The target is large ribosomal subunit protein bL21 from Rhizobium etli.

Target sequence: MFAVIKTGGKQYRVAANDVLTIEKLEASAGDSIEFTEVLVIGEGADAAIGAPFVAGASVKAEVVDQTRGKKVIAFKKRRRQNSKRSRGHRQHHTVVRITDIVAAK

Starting binder sequence: GLAAVLYYKRELDDLIDDILNNQELYSPSLIRFVNRIRRISNMNVSRLRSEKEAEETEDALEAMINVIRMFKAEDLARRAAAKHQ

This is the structural model for those sequences.
């Protein structure tokens, strides 16, 4: 069973027990979350296709960690006095483990 | 937007046409799947009335293309493995 979900403006193809890094969500490690914007869900080529979303389908996940996109800011030049621009733009991601893929029935 | 929808729809239709023109390479279930996708994608494009709907349609078409490519690759891999037996 697989699904394609949209979250944070991006699409992810997922199966149960997959661990993936997605755009930041407001959640803590150990929290259960549910994705309802499901574009495709099913098994093999018999999968249901949304128009554009598959109504009643959902994907459940557990938050594993909140991470930072530190590689993107590997280097800031220096201290040019105005430090405000360099402080508030940290990119964060959420690591989740897919626990359940729930078909629309 | 609309330009992106039309781009993805063309790419999707080309992919579907390639599969349907070479059906002996692919499973019957993939053939049924791409025919379903053609009908659904035609409906999605024909119903566009707003930029929000265009954005959602673009997302759906992208997902359709990626899923078809995945199943196409699986069928081709299965066929290639069978030749070595």
């Amino acid at each position: 069973m697989f699904a394609v979900i949209k979250t944070g403006g991006k699409q992810y193809r997922v199966a149960a027990n997959d661990v993936l890094t997605i755009e930041k969500l407001e959640a803590s490690a150990g929290d259960s979350i549910e994705f309802t914007e499901v574009l495709v869900i099913g098994e093999g080529a018999d999968a249901a296709i949304g128009a554009p979303f598959v109504a009643g389908a959902s994907v459940k996940a557990e938050v594993v960690d909140q991470t930072r996109g530190k590689k993107v800011i590997a280097f800031k030049k220096r201290r040019r006095q105005n430090s405000k621009r360099s402080r508030g733009h940290r990119q964060h991601h959420t690591v989740v483990r897919i626990t359940d893929i729930v078909a629309a029935k | 937007g609309l330009a992106a929808v039309l781009y993805y729809k063309r790419e999707l239709d080309d992919l579907i046409d390639d599969i349907l023109n070479n059906q002996e390479l692919y499973s019957p279930s993939l053939i049924r799947f791409v025919n379903r996708i053609r009908r659904i994608s035609n409906m999605n494009v024909s119903r566009l009335r707003s930029e929000k709907e265009a954005e959602e349609t673009e997302d759906a078409l992208e997902a359709m293309i990626n899923v078809i490519r995945m199943f196409k690759a699986e069928d081709l891999a299965r066929r290639a493995a069978a030749k070595h037996q």

All structures and effects described here come from computational prediction, and none has been confirmed by experiment.

## Step 1: F33Y

What happens when F33Y adds a hydroxyl to a ring in the binder's second helix?

Result: Predicted affinity falls, so the starting design remains the baseline. Like Phe33, Tyr33 rests against target Ala45 and Ile49, and it adds a hydrogen bond to the backbone of Ala47. Binder Val67, however, loses contact with target Phe2, suggesting that accommodating the hydroxyl disturbs packing elsewhere.

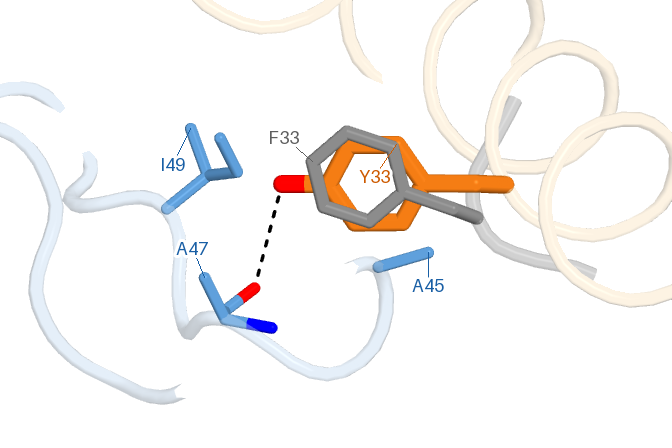
F33Y is shown with the old side chain in gray, the new one in orange, and target Ala45, Ala47 and Ile49 in blue. Here and below, any dashes link polar atoms that lie close in one sampled model; the text goes by what most predictions agree on, which may be fewer bonds.

## Step 2: M64L and M70W

Do M64L and M70W, which replace both methionines of the third helix, make a difference?

Result: The pair scores level with the baseline and is not kept. Leu64 still touches target Ile49, and Trp70 still touches target Phe2 and Arg13. Other hydrophobic side chains appear able to do the same work.

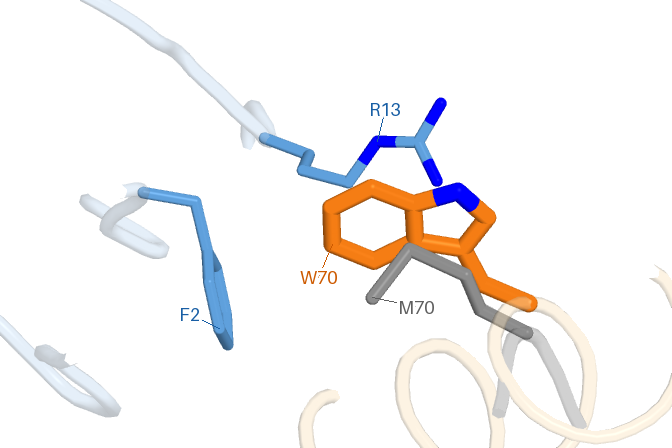
M70W is shown beside target Phe2 and Arg13.

## Step 3: E62T and V67I

How does the third helix take E62T together with V67I?

Result: Predicted affinity hardly moves, and the baseline stands. Thr62 hydrogen-bonds to target Gln11, which Glu62 lies against. Ile67 keeps the valine's contact with target Phe2 but loses Val40. Other contacts come and go, so gains and losses may cancel.

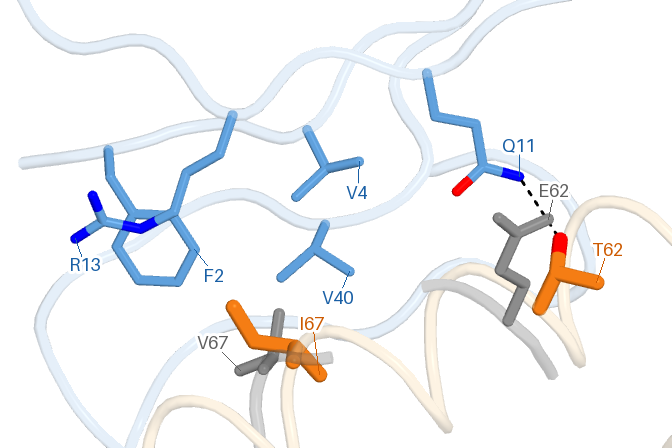
V67I and E62T appear with target Phe2, Val4, Gln11, Arg13 and Val40.

## Step 4: F33R and N44L

What follows from combining F33R and N44L in the second helix?

Result: The predicted effect is negative, and the pair is dropped. Arg33 reaches target Asp46 and bonds to the backbone of Ala45, but gives up the ring's contact with Ile49. Leu44 settles against target Ala51, while binder Arg36 and Phe71 lose contacts with the target loop around Ala45. This step alone cannot separate the two substitutions.

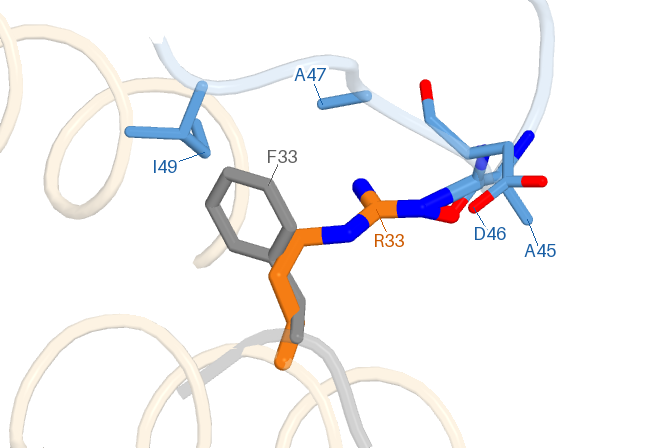
F33R is shown near target Ala45, Asp46, Ala47 and Ile49.

## Step 5: E62H

Does it matter if E62H removes a negative charge from the third helix?

Result: The predicted effect is neutral, so the baseline is unchanged. His62 lies against target Gln11 as the glutamate does, which suggests that this contact needs no charge.

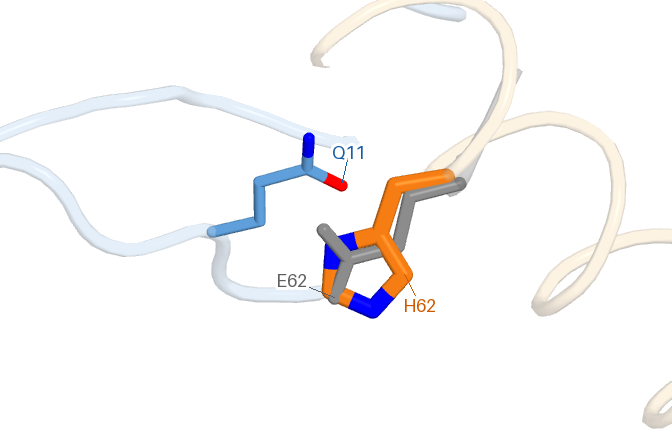
E62H appears next to target Gln11.

## Step 6: V67D

What does V67D, a small acid in place of a small hydrophobe, do in the third helix?

Result: Predicted affinity falls steeply, and Val67 stays. The valine sits against target Phe2 and Val40, two nonpolar strand residues, whereas the variant cannot be placed reliably on the target. A likely reason is the cost of burying a charge without a partner.

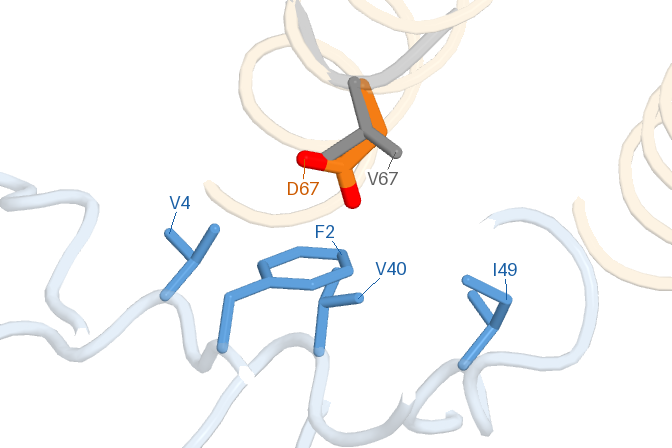
V67D is overlaid on the baseline pose among target Phe2, Val4, Val40 and Ile49.

## Step 7: E56Y

How does an aromatic ring fare early in the third helix, through E56Y?

Result: The variant scores about the same as the baseline and is set aside. Tyr56 retains the glutamate's contact with target Pro52 and extends to Phe53, but the added contact brings no evident benefit.

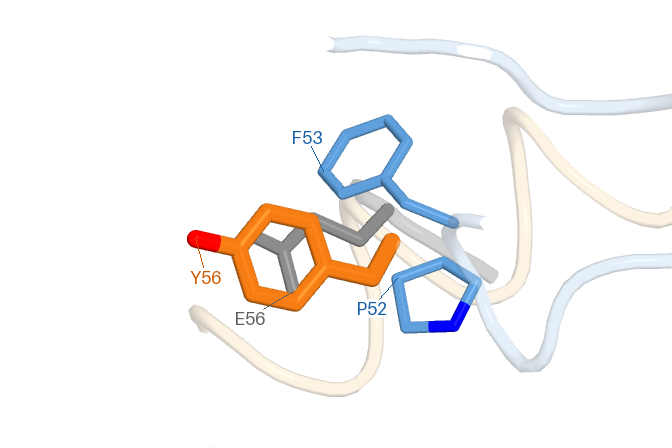
E56Y is shown with target Pro52 and Phe53.

## Step 8: N44L

What does N44L do on its own?

Result: Predicted affinity rises, and this variant becomes the baseline. Asn44 only grazes target Gly50 and Ala51, while Leu44 packs against Ala51, and binder Glu56 now reaches target Phe53. A hydrophobic side chain probably suits this nonpolar stretch of loop better than an amide. The comparison also points to F33R as the liability in step 4.

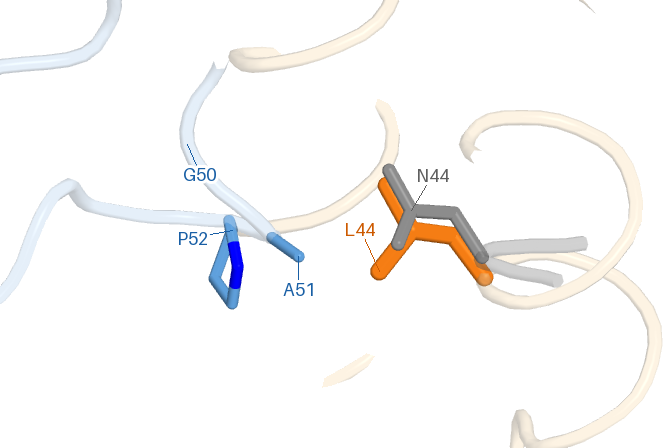
N44L appears beside target Gly50, Ala51 and Pro52.

## Step 9: I40R

One helical turn away, what is the effect of I40R?

Result: It scores below the baseline and is discarded. Ile40 makes nonpolar contact with target Ile49, and Arg40 replaces this with a hydrogen bond to that residue's backbone. The bond apparently does not repay the lost packing.

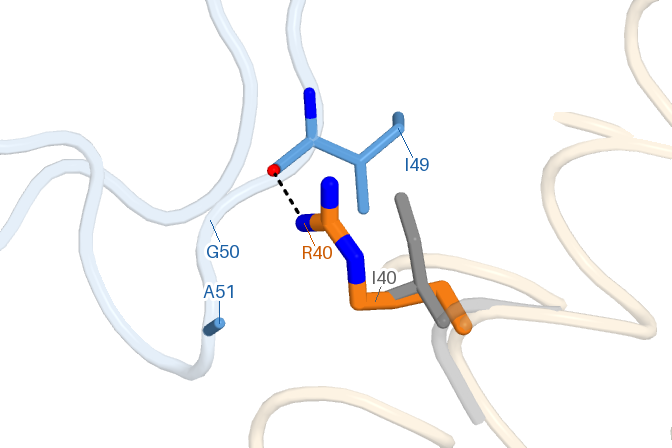
I40R is shown with target Ile49, Gly50 and Ala51.

## Step 10: R36G

What happens when R36G removes a side chain from the second helix?

Result: The predicted effect is strongly negative, so Arg36 is retained. The arginine hydrogen-bonds to the backbone of target Ala47, whereas glycine makes no lasting contact. A new salt bridge between binder Arg32 and target Asp46 does not compensate. Glycine's flexibility may also weaken the helix.

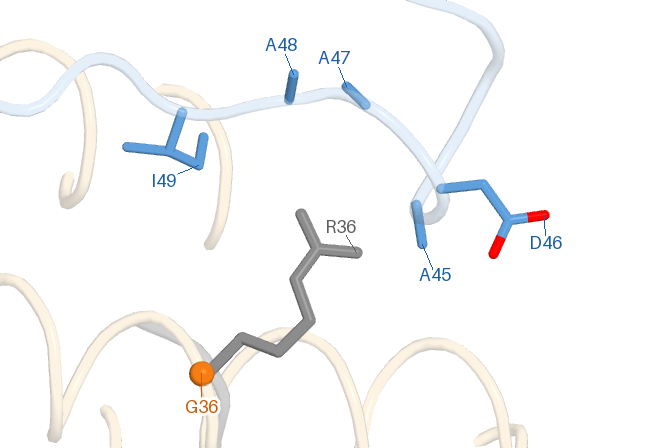
R36G is shown alongside target residues Ala45 through Ile49.

## Step 11: F71M

How does F71M, trading a ring for a flexible chain in the third helix, compare?

Result: Predicted affinity falls, and Phe71 stays. Met71 still meets target Gly44 and Ala45 but no longer reaches Phe2, and binder Glu56 loses target Phe53. The ring seems useful because it spans the target's loop and an aromatic strand residue.

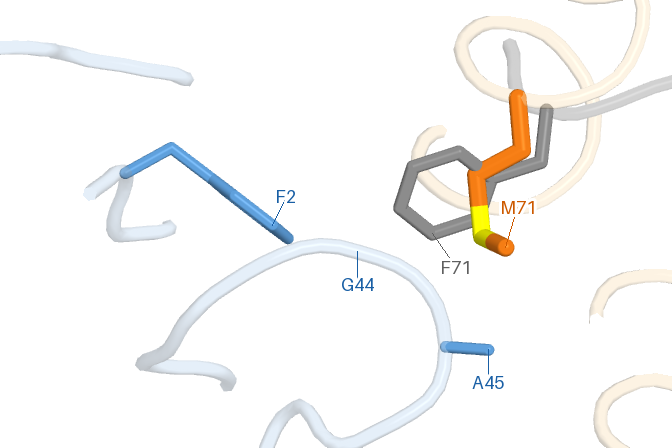
F71M appears with target Phe2, Gly44 and Ala45.

## Step 12: D59E and F71Y

What comes of two conservative substitutions in the third helix, D59E and F71Y?

Result: Together they score below the baseline, and neither is kept. Glu59 gains a hydrogen bond to target Gln11 but lacks the aspartate's salt bridge to Lys6. Tyr71 bonds to the backbone of target Gly44 and loses Ala45. Binder Ala63 also loses its backbone hydrogen bond to target Gln11. Either substitution could be responsible.

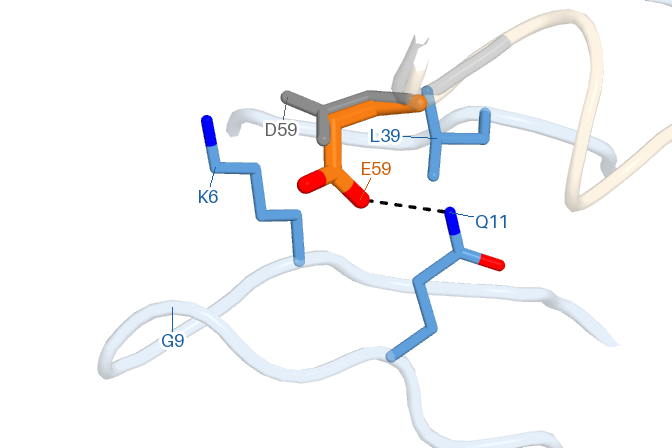
D59E is shown among target Lys6, Gly9, Gln11 and Leu39.

## Step 13: E56I and A63I

How does the third helix respond to two isoleucines, E56I and A63I?

Result: The variant scores far below the baseline and is rejected. In the baseline, Glu56 touches target Pro52 and Phe53, and Ala63 sits against target Leu39. The variant yields no trustworthy bound structure. Since position 56 tolerates tyrosine, crowding at position 63 is plausible, though neither substitution is tested alone.

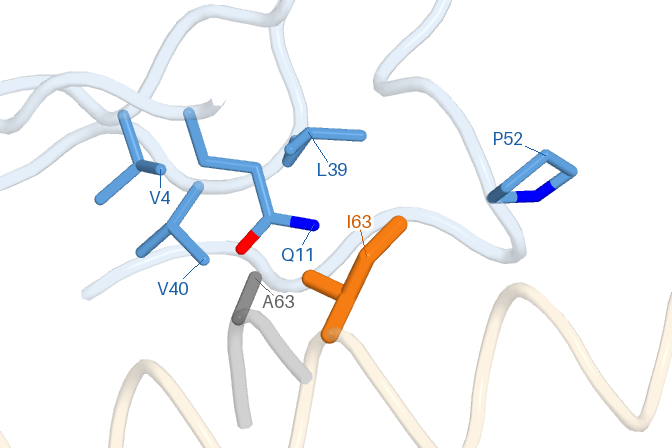
A63I is shown with target Val4, Gln11, Leu39, Val40 and Pro52.

## Step 14: L48I and E62I

What about L48I in a binder loop, paired with E62I in the third helix?

Result: The predicted effect is positive, and both enter the baseline. Position 48 has no persistent target contact before or after, and Ile62 lies against target Gln11 just as Glu62 does. The contacts do not explain the gain or show which substitution supplies it.

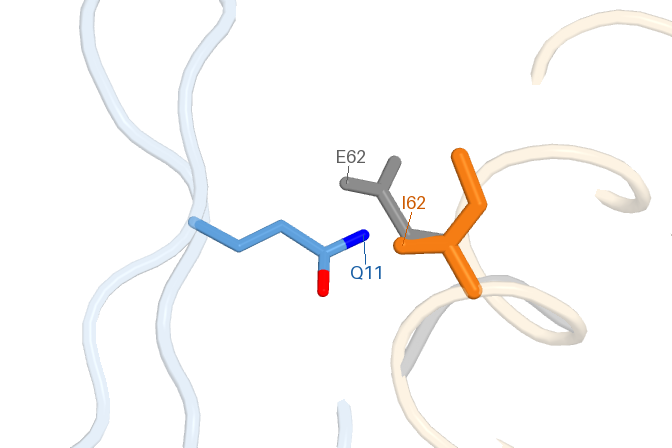
E62I appears beside target Gln11.

## Step 15: K83H

Does K83H, near the binder's C-terminus, change anything?

Result: Predicted affinity holds steady, and Lys83 remains. Neither lysine nor histidine engages the target from this end of the third helix, which fits the lack of effect.

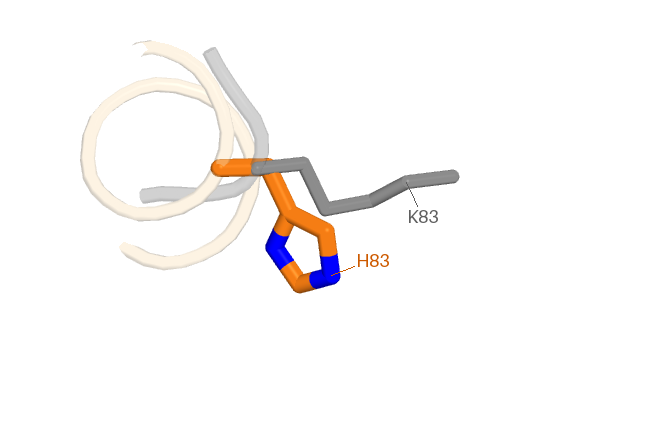
K83H is shown with no target residue near enough to draw.

## Step 16: I37A

What happens when I37A shortens a side chain in the second helix?

Result: The variant scores above the baseline and replaces it. Ile37 presses against target Ile49, which Ala37 hardly reaches. Meanwhile, binder Phe33 gains contact with target Ala47, and binder Ile40 with target Ala51. The smaller residue may let the helix settle more closely along the loop.

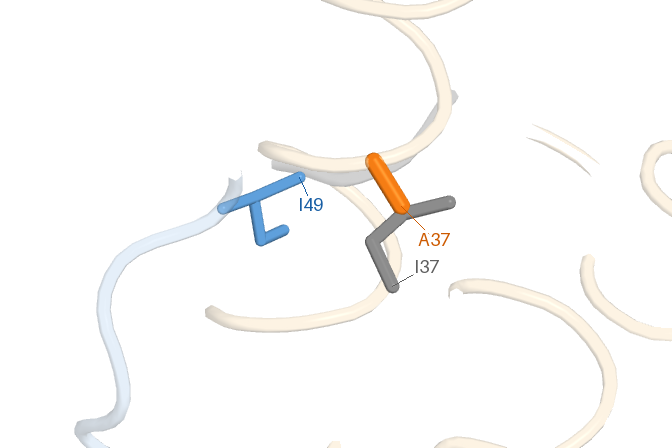
I37A is shown next to target Ile49.

## Step 17: A37L

How does leucine fare at the same position, through A37L?

Result: Predicted affinity falls sharply, so Ala37 is kept. Leu37 restores packing against target Ile49, and binder Met70 regains target Phe2. However, both contacts gained in step 16 disappear, as does the salt bridge from binder Arg32 to target Asp46. Bulk here seems to hold the neighboring residues away from the loop.

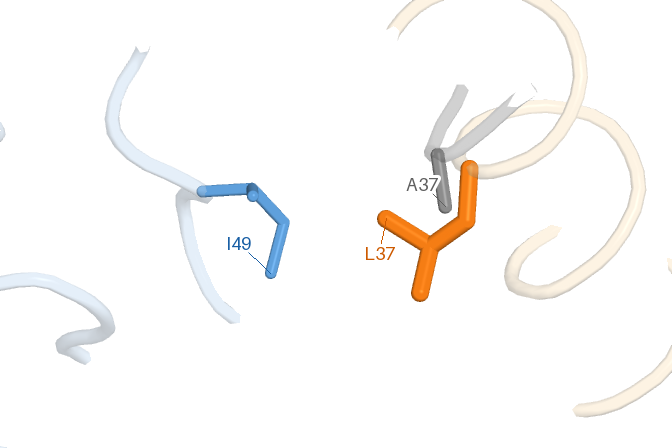
A37L is shown next to target Ile49.

## Step 18: M70D

What does M70D do by placing an acid in the third helix?

Result: The predicted effect is negligible, and the baseline keeps Met70. Packing against target Arg13 gives way to a salt bridge from Asp70, and binder Glu74 pairs with the same arginine. The charge attraction may roughly balance the lost packing and the cost of shedding water.

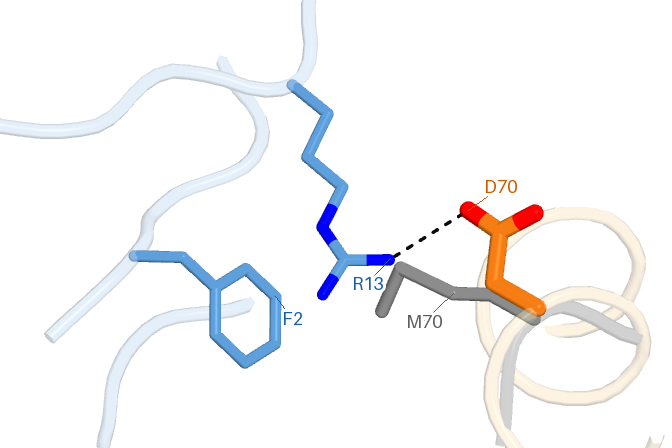
M70D appears with target Phe2 and Arg13.

## What the target favors

The best design is the baseline set in step 16. It carries I37A, N44L, L48I and E62I, and its predicted affinity is far above that of the start.

Final binder sequence: GLAAVLYYKRELDDLIDDILNNQELYSPSLIRFVNRARRISNMLVSRIRSEKEAEETEDALIAMINVIRMFKAEDLARRAAAKHQ

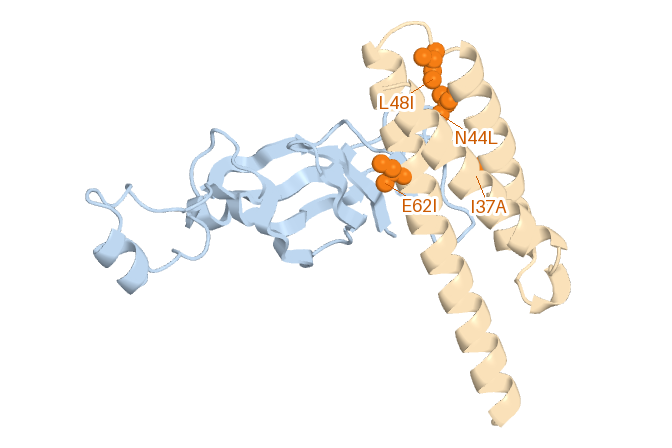
The final complex is shown with the target in pale blue, the binder in pale orange, and side chains that differ from the start as orange spheres.

Along the target loop from Gly44 to Phe53, the predictions favor a closely fitting hydrophobic face on the binder's second helix: Phe33, Ile40 and Leu44, with a small alanine at position 37. Binder Arg36 complements that face by hydrogen-bonding to the loop's backbone.

Against the target's strands, they favor keeping binder Val67 on target Phe2 and Val40, and binder Phe71 between target Phe2 and the loop. Paired substitutions give less certain support for binder Asp59 opposite target Lys6 and a small residue at binder position 63 opposite target Leu39. Binder positions 56, 62, 64 and 70 each accept some variation, and isoleucines at 48 and 62 are favored as a pair.

The predictions argue most strongly against aspartate at binder position 67, glycine at 36, leucine at 37, and isoleucines at 56 and 63 together. They also disfavor trading nonpolar packing for a new hydrogen bond at positions 33 and 40, where the fit of the whole surface appears to matter more than an added interaction.